# Reshaping a minibinder against a MarR family regulator

The starting design was a 74-residue minibinder, modelled with its third helix lying across a MarR family winged helix-turn-helix transcriptional regulator from Actinomycetes.

Target: MTNAQEQAWGAVYRFTAMTNARLDGALRAESGMSLAEHELLATLDAHGGTARMGELARAMMFSKSGTTRLVAKLEEQNGWVARTLRPSDRRATWAELTPLGRKALATSRPVYRAAVAAVFGGHLPDTGLTRMAGDLEHVIAANGWSADPGTCPDSFAAPGS

Starting binder: MFTDEDFEYIQRLFEDALKDDDDFSLDDFDFDDPGFQRFLYRLAEFLKSNPGLSPEDRKEVIRYNLARYYYMFL

Backbone model:
Amino acid sequence: MTNAQEQAWGAVYRFTAMTNARLDGALRAESGMSLAEHELLATLDAHGGTARMGELARAMMFSKSGTTRLVAKLEEQNGWVARTLRPSDRRATWAELTPLGRKALATSRPVYRAAVAAVFGGHLPDTGLTRMAGDLEHVIAANGWSADPGTCPDSFAAPGS
Amino acid sequence: MFTDEDFEYIQRLFEDALKDDDDFSLDDFDFDDPGFQRFLYRLAEFLKSNPGLSPEDRKEVIRYNLARYYYMFL
């Protein structure tokens, strides 16, 4: 490991850890949901409001069991998600974003976006942000970690959101 | 494996961070599992390397990382 590699990794790890913790705290305080809950609702929305449990788990980078537990909680306690069976896909359970879930996401999404914006706080110019994203995505792709572009949870909404 | 002192310190930090109504408790984690021990080591090293974190930021970091582990691996 070179000194530059160590510095880059330390910065990315600290930035991600602090940013995600700040996002989780803001969402809990201002929208009544965790970051994981927000991510699940936003991921469903990005898939047109419905997804197979396996697809949802992959998009979120959660285990299937962890995804199942979170979906069950949101269905049973909040009514934000519903689980369905489809006759054409007898081996898969589908998760569907409900009207209540859409309302909850409409509340949490501006909180999420404001918290991300506050972290960056004008501290970097847009050209710097674009370069940072491009460099990280390049390394991700070089390692073969690419997810399907339309399922990335970092975009929580379609392009143009 | 953590020493008894390391375990007690980490357990107190987790208990303090998880006093809110979370989906899980410390009982959901197997402290003898090697994967979880590697996670605890990385989290402990992060906290040690960032001694200037406020108590509230530390709690948020702990809470989020436990939640992430719970949903990613359990």

Along that helix, the binder's V61 and Y64 rested around the target's A21, while Y70 and Y71 reached the region from the target's F62 to L70. From the second helix, binder F46 covered target Y13, R14, A17 and M18, and in a loop, binder D23 formed a salt bridge with target K73.

All structures and outcomes here came from computational prediction, with nothing measured in the laboratory. Each step mutated the best design so far, called the reference, and was compared with it.

## The end of the third helix

The first step, R68Q, increased predicted affinity. In the binder's third helix, arginine had formed a salt bridge with target E39, hydrogen-bonded to the backbone of M60 and leaned on F62. Glutamine only grazed F62, which binder M72 now touched. The smaller, neutral residue may have let the helix settle better, though the lost bonds alone did not explain the result. Q68 entered the reference.

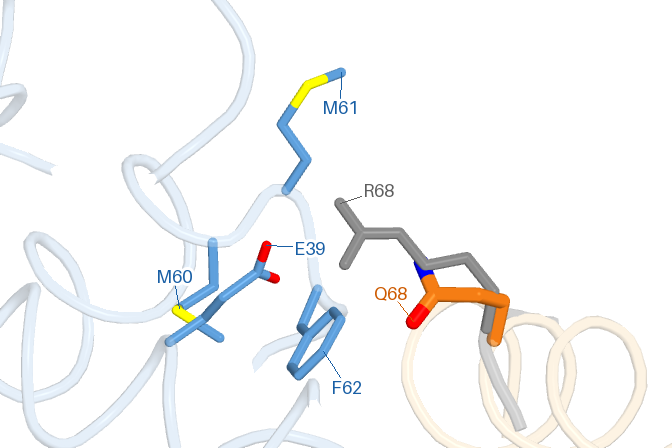
R68Q near target E39, M60, M61 and F62, with the old side chain gray, the new one orange and target residues blue. Here and below, any dashes link polar atoms that lie close in one sampled model; the text follows the consensus of the predictions, so the two can differ.

M72R, one turn along, brought a predicted gain. Methionine had touched only target F62. Arginine lay against both M61 and F62 and hydrogen-bonded to the backbone of M61, while its own backbone bonded with target S63. A long chain with hydrogen-bond donors at its tip seemed to suit this target loop, and R72 was kept.

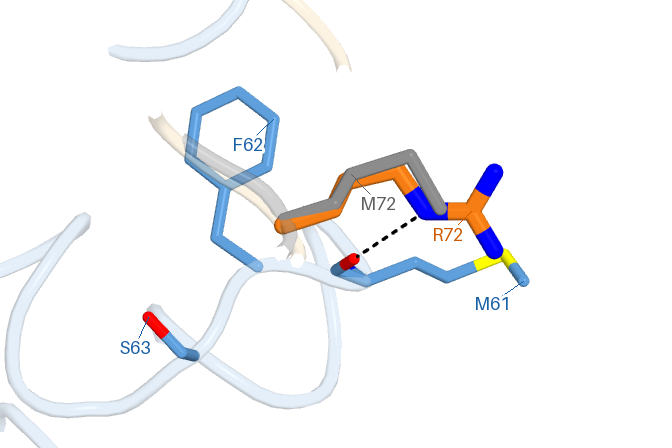
M72R beside target M61, F62 and S63.

With R72H, predicted affinity was far lower. Histidine retained the packing and hydrogen bond at target M61 but lost F62 and the backbone bond with S63. Its short, rigid side chain probably could not span the loop, so arginine stayed.

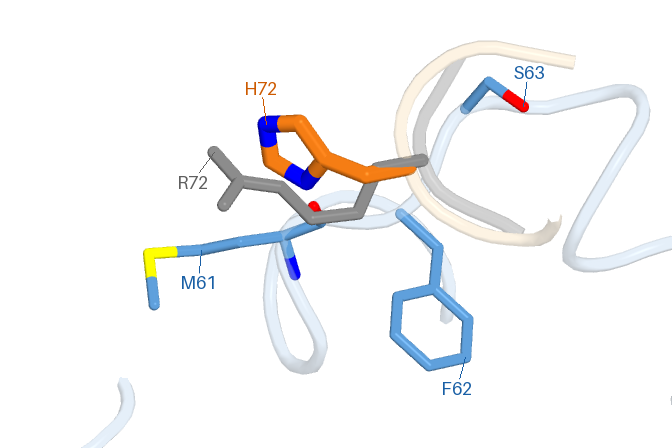
R72H with target M61, F62 and S63.

Next came L53F with Y70D, and predicted affinity decreased sharply. The binder's loop residue L53 had touched target M18, and Y70 had packed against and hydrogen-bonded to target R69. Aspartate might seem a natural partner for arginine, but the mutant could not be placed reliably, leaving no new contacts to interpret. Both mutations were dropped.

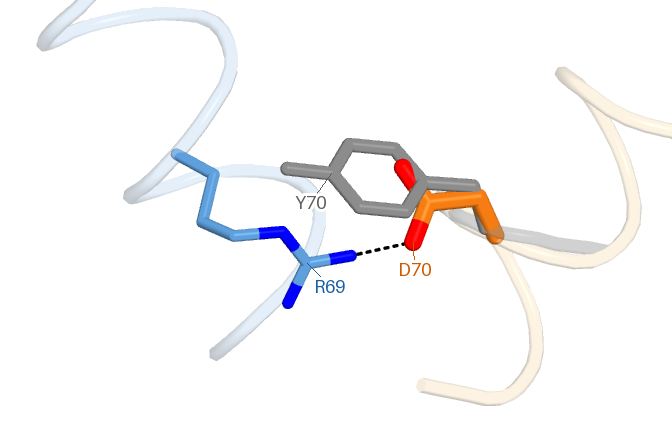
Y70D beside target R69.

Pairing R63F with Y70I produced a large predicted loss. Binder R63, in the third helix, had formed a salt bridge with target D24 and lain against R28. Phenylalanine could not supply that charge, nor isoleucine the tyrosine's hydroxyl. The modelled placement was uncertain, and neither mutation could be blamed alone. The reference stood.

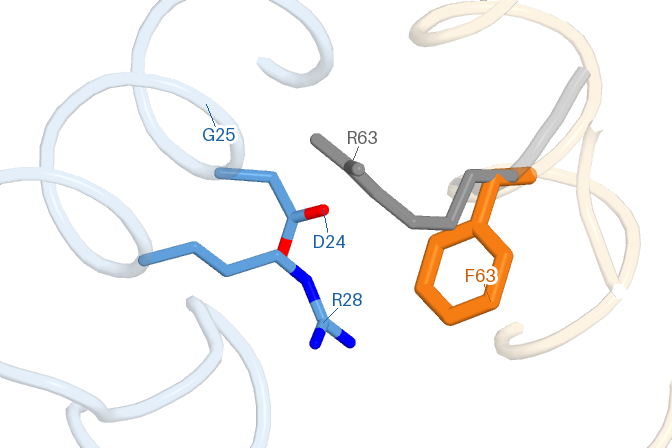
R63F near target D24, G25 and R28.

R72L lowered predicted affinity greatly. No trustworthy arrangement replaced arginine's hold on target M61, F62 and S63. Leucine is shorter than both arginine and methionine and has no polar tip, which suggested that hydrophobicity alone was insufficient here. R72 remained.

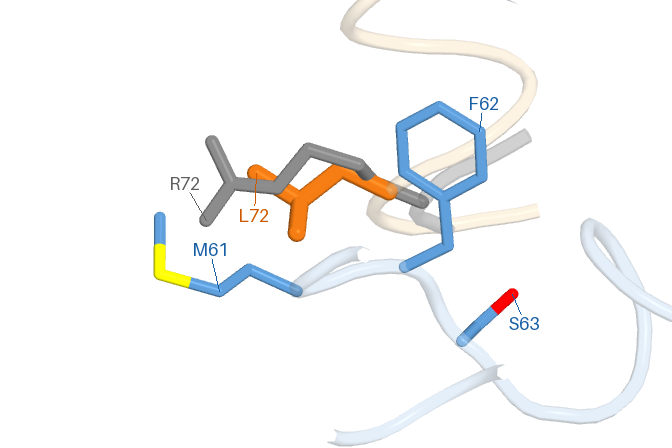
R72L against target M61, F62 and S63.

## The patch around the target's M18

F46E together with E60I decreased predicted affinity. Binder F46 had covered target Y13, R14, A17 and M18, whereas glutamate reached only Y13. In the third helix, isoleucine kept E60's contact with target A21 but not G25, and binder D57 lost its salt bridge with target R22. Replacing a broad nonpolar ring with a charge was a plausible cause, though it was not tested alone. Neither mutation was retained.

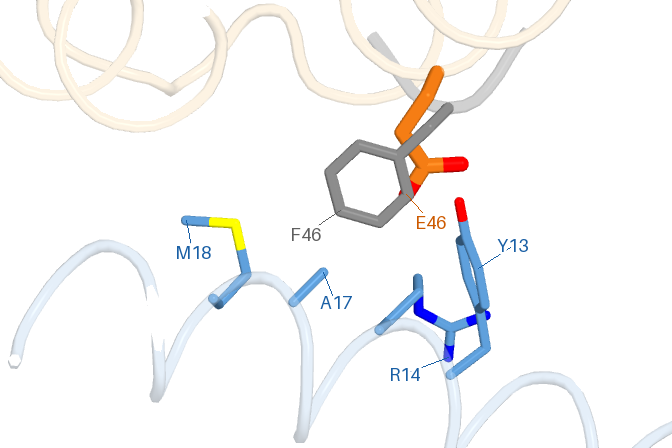
F46E among target Y13, R14, A17 and M18.

N50F with A67T raised predicted affinity substantially. In the binder loop after the second helix, asparagine had touched target R14, and phenylalanine extended that packing to M18. In the third helix, alanine had lacked a steady partner, while threonine hydrogen-bonded to target R28. The salt bridge to R28 passed from binder D21 to D22, and binder R63 and Y71 lost their links to target D24 and A36, respectively. Added nonpolar cover, the new hydrogen bond or both could have been responsible. The pair joined the reference.

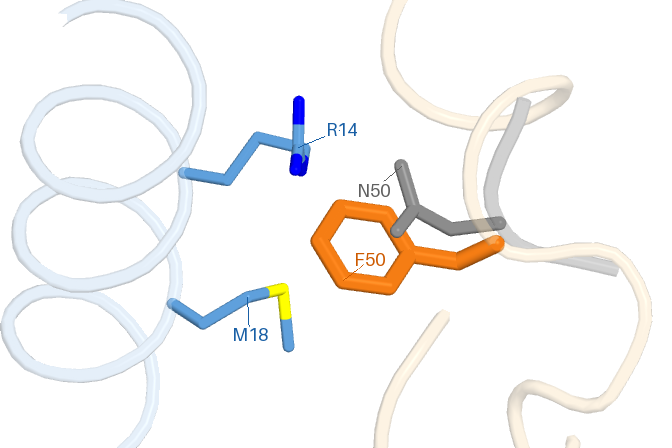
N50F beside target R14 and M18.

For S49A, in the second helix, predicted affinity was lower. Serine had just brushed target R14, and alanine had no lasting contact. So faint an interaction hardly explained the loss, although the hydroxyl may have helped shape the end of the helix. Serine stayed.

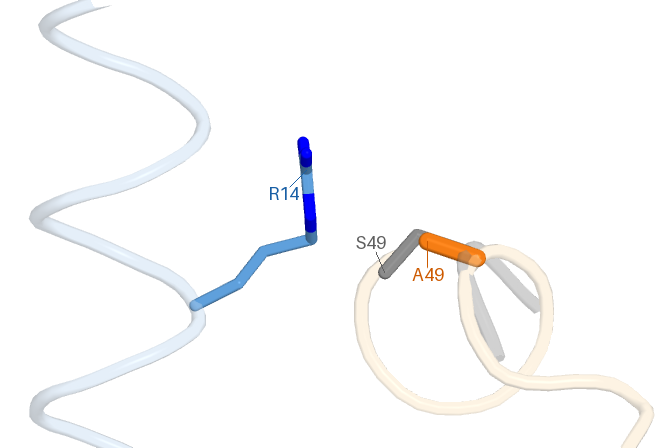
S49A near target R14.

## Loops and edges of the binder

D23Y resulted in a predicted loss. This loop aspartate had formed a salt bridge with target K73, despite sitting near the like-charged E37. Tyrosine packed against target R28, S34 and K73 and hydrogen-bonded to E37 and the backbone of S34, but gave up the salt bridge. Among other shifts, binder R72 lost its backbone bond with target S63. The new contacts apparently did not compensate, and D23 was kept.

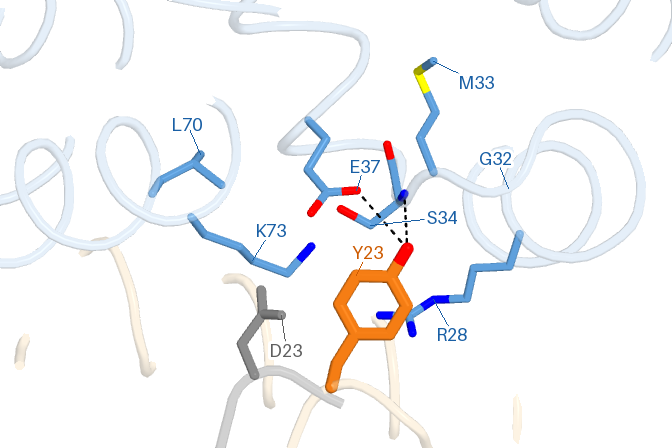
D23Y among target R28, S34, E37 and K73.

T3S left predicted affinity essentially unchanged. Neither small hydroxyl-bearing residue engaged the target steadily from the binder's N-terminal loop, and the reference kept threonine.

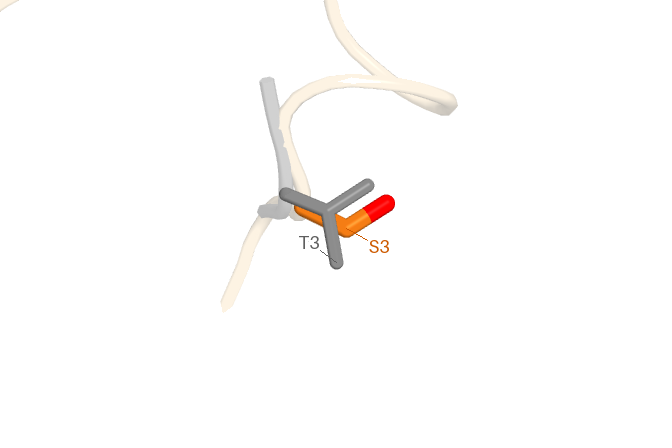
T3S, with no target residue close enough to be drawn.

With E60L, predicted affinity held about level. Glutamate had touched target G25 from the third helix. Leucine lay against target A21 and R22 instead, and binder D57 picked up target M18. The charge at this position appeared dispensable, but leucine offered no clear advantage and was not adopted.

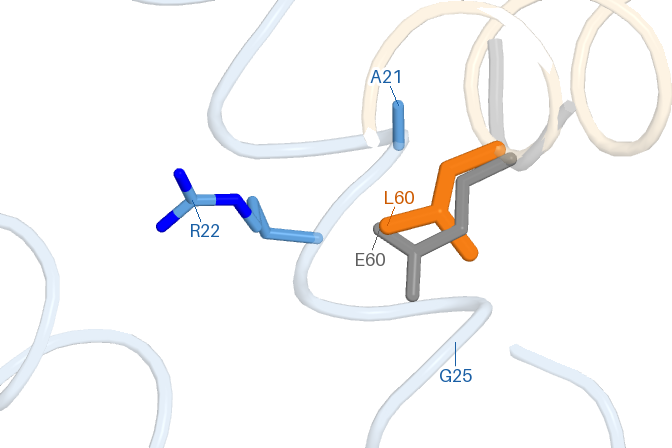
E60L near target A21, R22 and G25.

D4E made little difference to predicted affinity. It lengthened an acidic side chain in the binder's first helix, where neither version had a steady target partner. Aspartate remained.

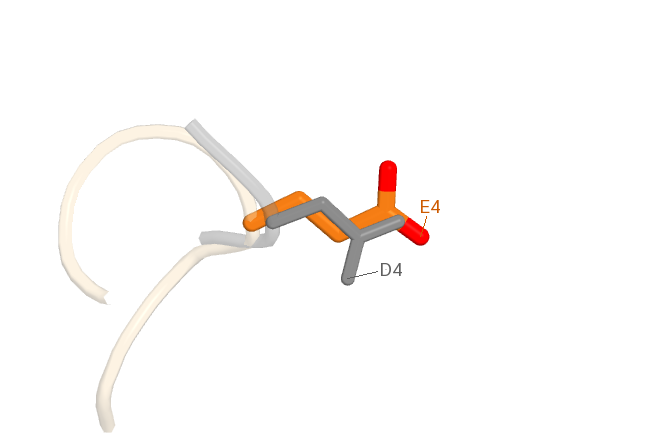
D4E, with no target residue near enough to show.

## Across the contact face

After F50L, predicted affinity was much the same. Leucine covered target R14 and M18 as phenylalanine had, and binder D57 gained contact with M18. Nonpolar bulk seemed sufficient without an aromatic ring, but the reference kept F50.

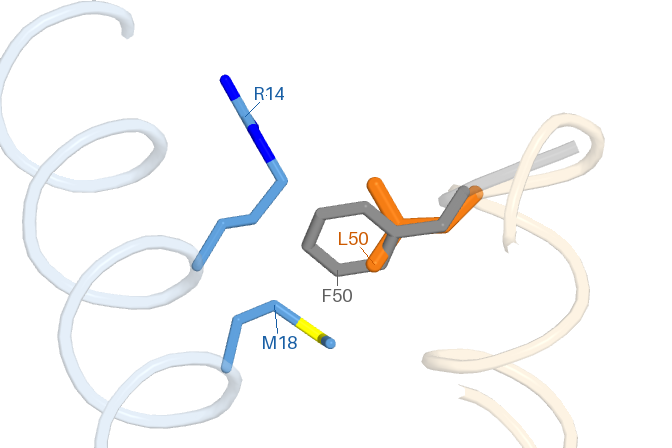
F50L beside target R14 and M18.

Y64D plus Y70H caused a steep decrease in predicted affinity. Binder Y64 had spread over target N20, A21, D24 and L35. Aspartate lost A21 and L35 and put a negative charge beside D24, which binder E60 now also approached. Histidine kept the packing and backbone bond to target R69 but lost tyrosine's side-chain hydrogen bond. Binder D22 and T67 also released target R28. Repulsion and reduced packing probably contributed, though the two mutations' effects could not be separated. Both were discarded.

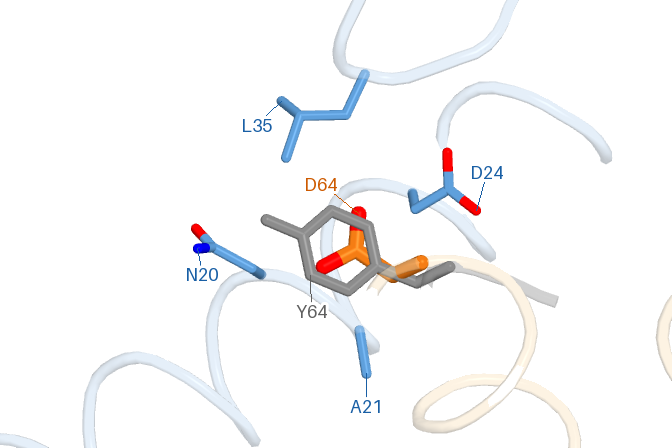
Y64D among target N20, A21, D24 and L35.

For D23W with L74W, predicted affinity was much lower. Tryptophan at binder position 23 touched target R28, M33 and E37 but left K73, and binder D22 lost its salt bridge with R28. At the binder's C-terminus, tryptophan preserved leucine's backbone bonds to target S65 and R69. The result echoed D23Y, suggesting that the acidic loop mattered, although L74W may have added to the cost. The reference was unchanged.

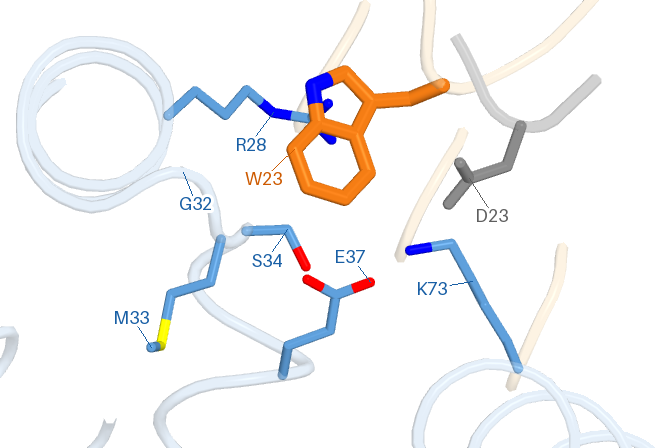
D23W near target R28, M33, E37 and K73, with the old binder laid onto the new pose.

V61N had no clear effect on predicted affinity. In the third helix, valine had touched target M18 and A21, while asparagine kept only A21. Binder D21 took over from D22 in pairing with target R28. Other binder residues may have covered M18 well enough, and valine stayed.

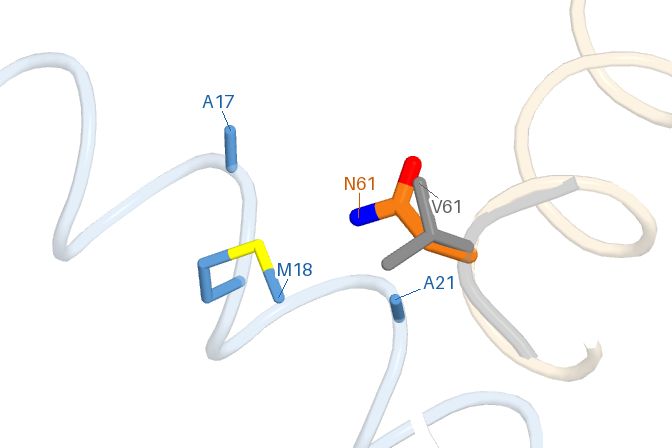
V61N near target A17, M18 and A21.

## What this target wants

The best design carried N50F, A67T, R68Q and M72R. Its interface was modelled with confidence, and its predicted affinity was far higher than that of the starting design.

Final binder: MFTDEDFEYIQRLFEDALKDDDDFSLDDFDFDDPGFQRFLYRLAEFLKSFPGLSPEDRKEVIRYNLTQYYYRFL

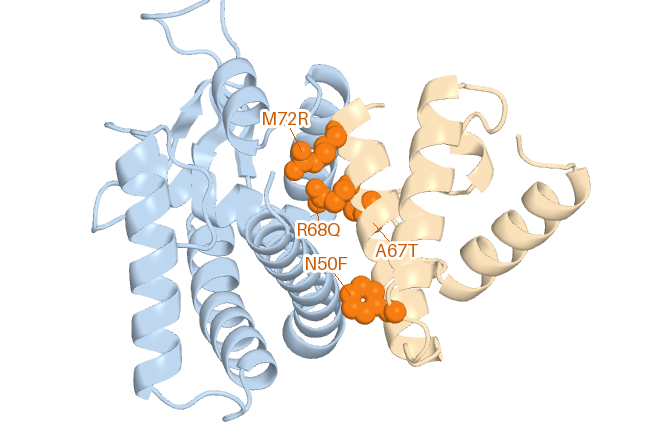
The final complex, with the target pale blue, the binder pale orange and side chains that differ from the start as orange spheres.

The predictions favored nonpolar cover over the target's R14 and M18, supplied by binder F46, L53 and either phenylalanine or leucine at 50. Along the binder's third helix, they favored designs with Y64 over target A21 and L35, T67 bonded to R28, and Y70 against R69, although these positions were changed only in pairs. Binder Y71 and the backbone of L74 also held the region around target S63 to R69, but Y71 was never varied.

Single mutations gave the clearest preferences: glutamine over arginine at binder position 68, arginine at 72 to span the target's M61 to S63 loop, serine over alanine at 49, and aspartate over tyrosine at 23, facing target K73. Binder positions 3, 4, 60 and 61 tolerated the substitutions tried there singly.

The predictions argued against shorter side chains at binder position 72 and bulky aromatics at 23. Less directly, they disfavored acids at 46 or 64 and replacing Y70. Extra contacts did not guarantee higher predicted affinity, and a salt bridge was not always worth keeping.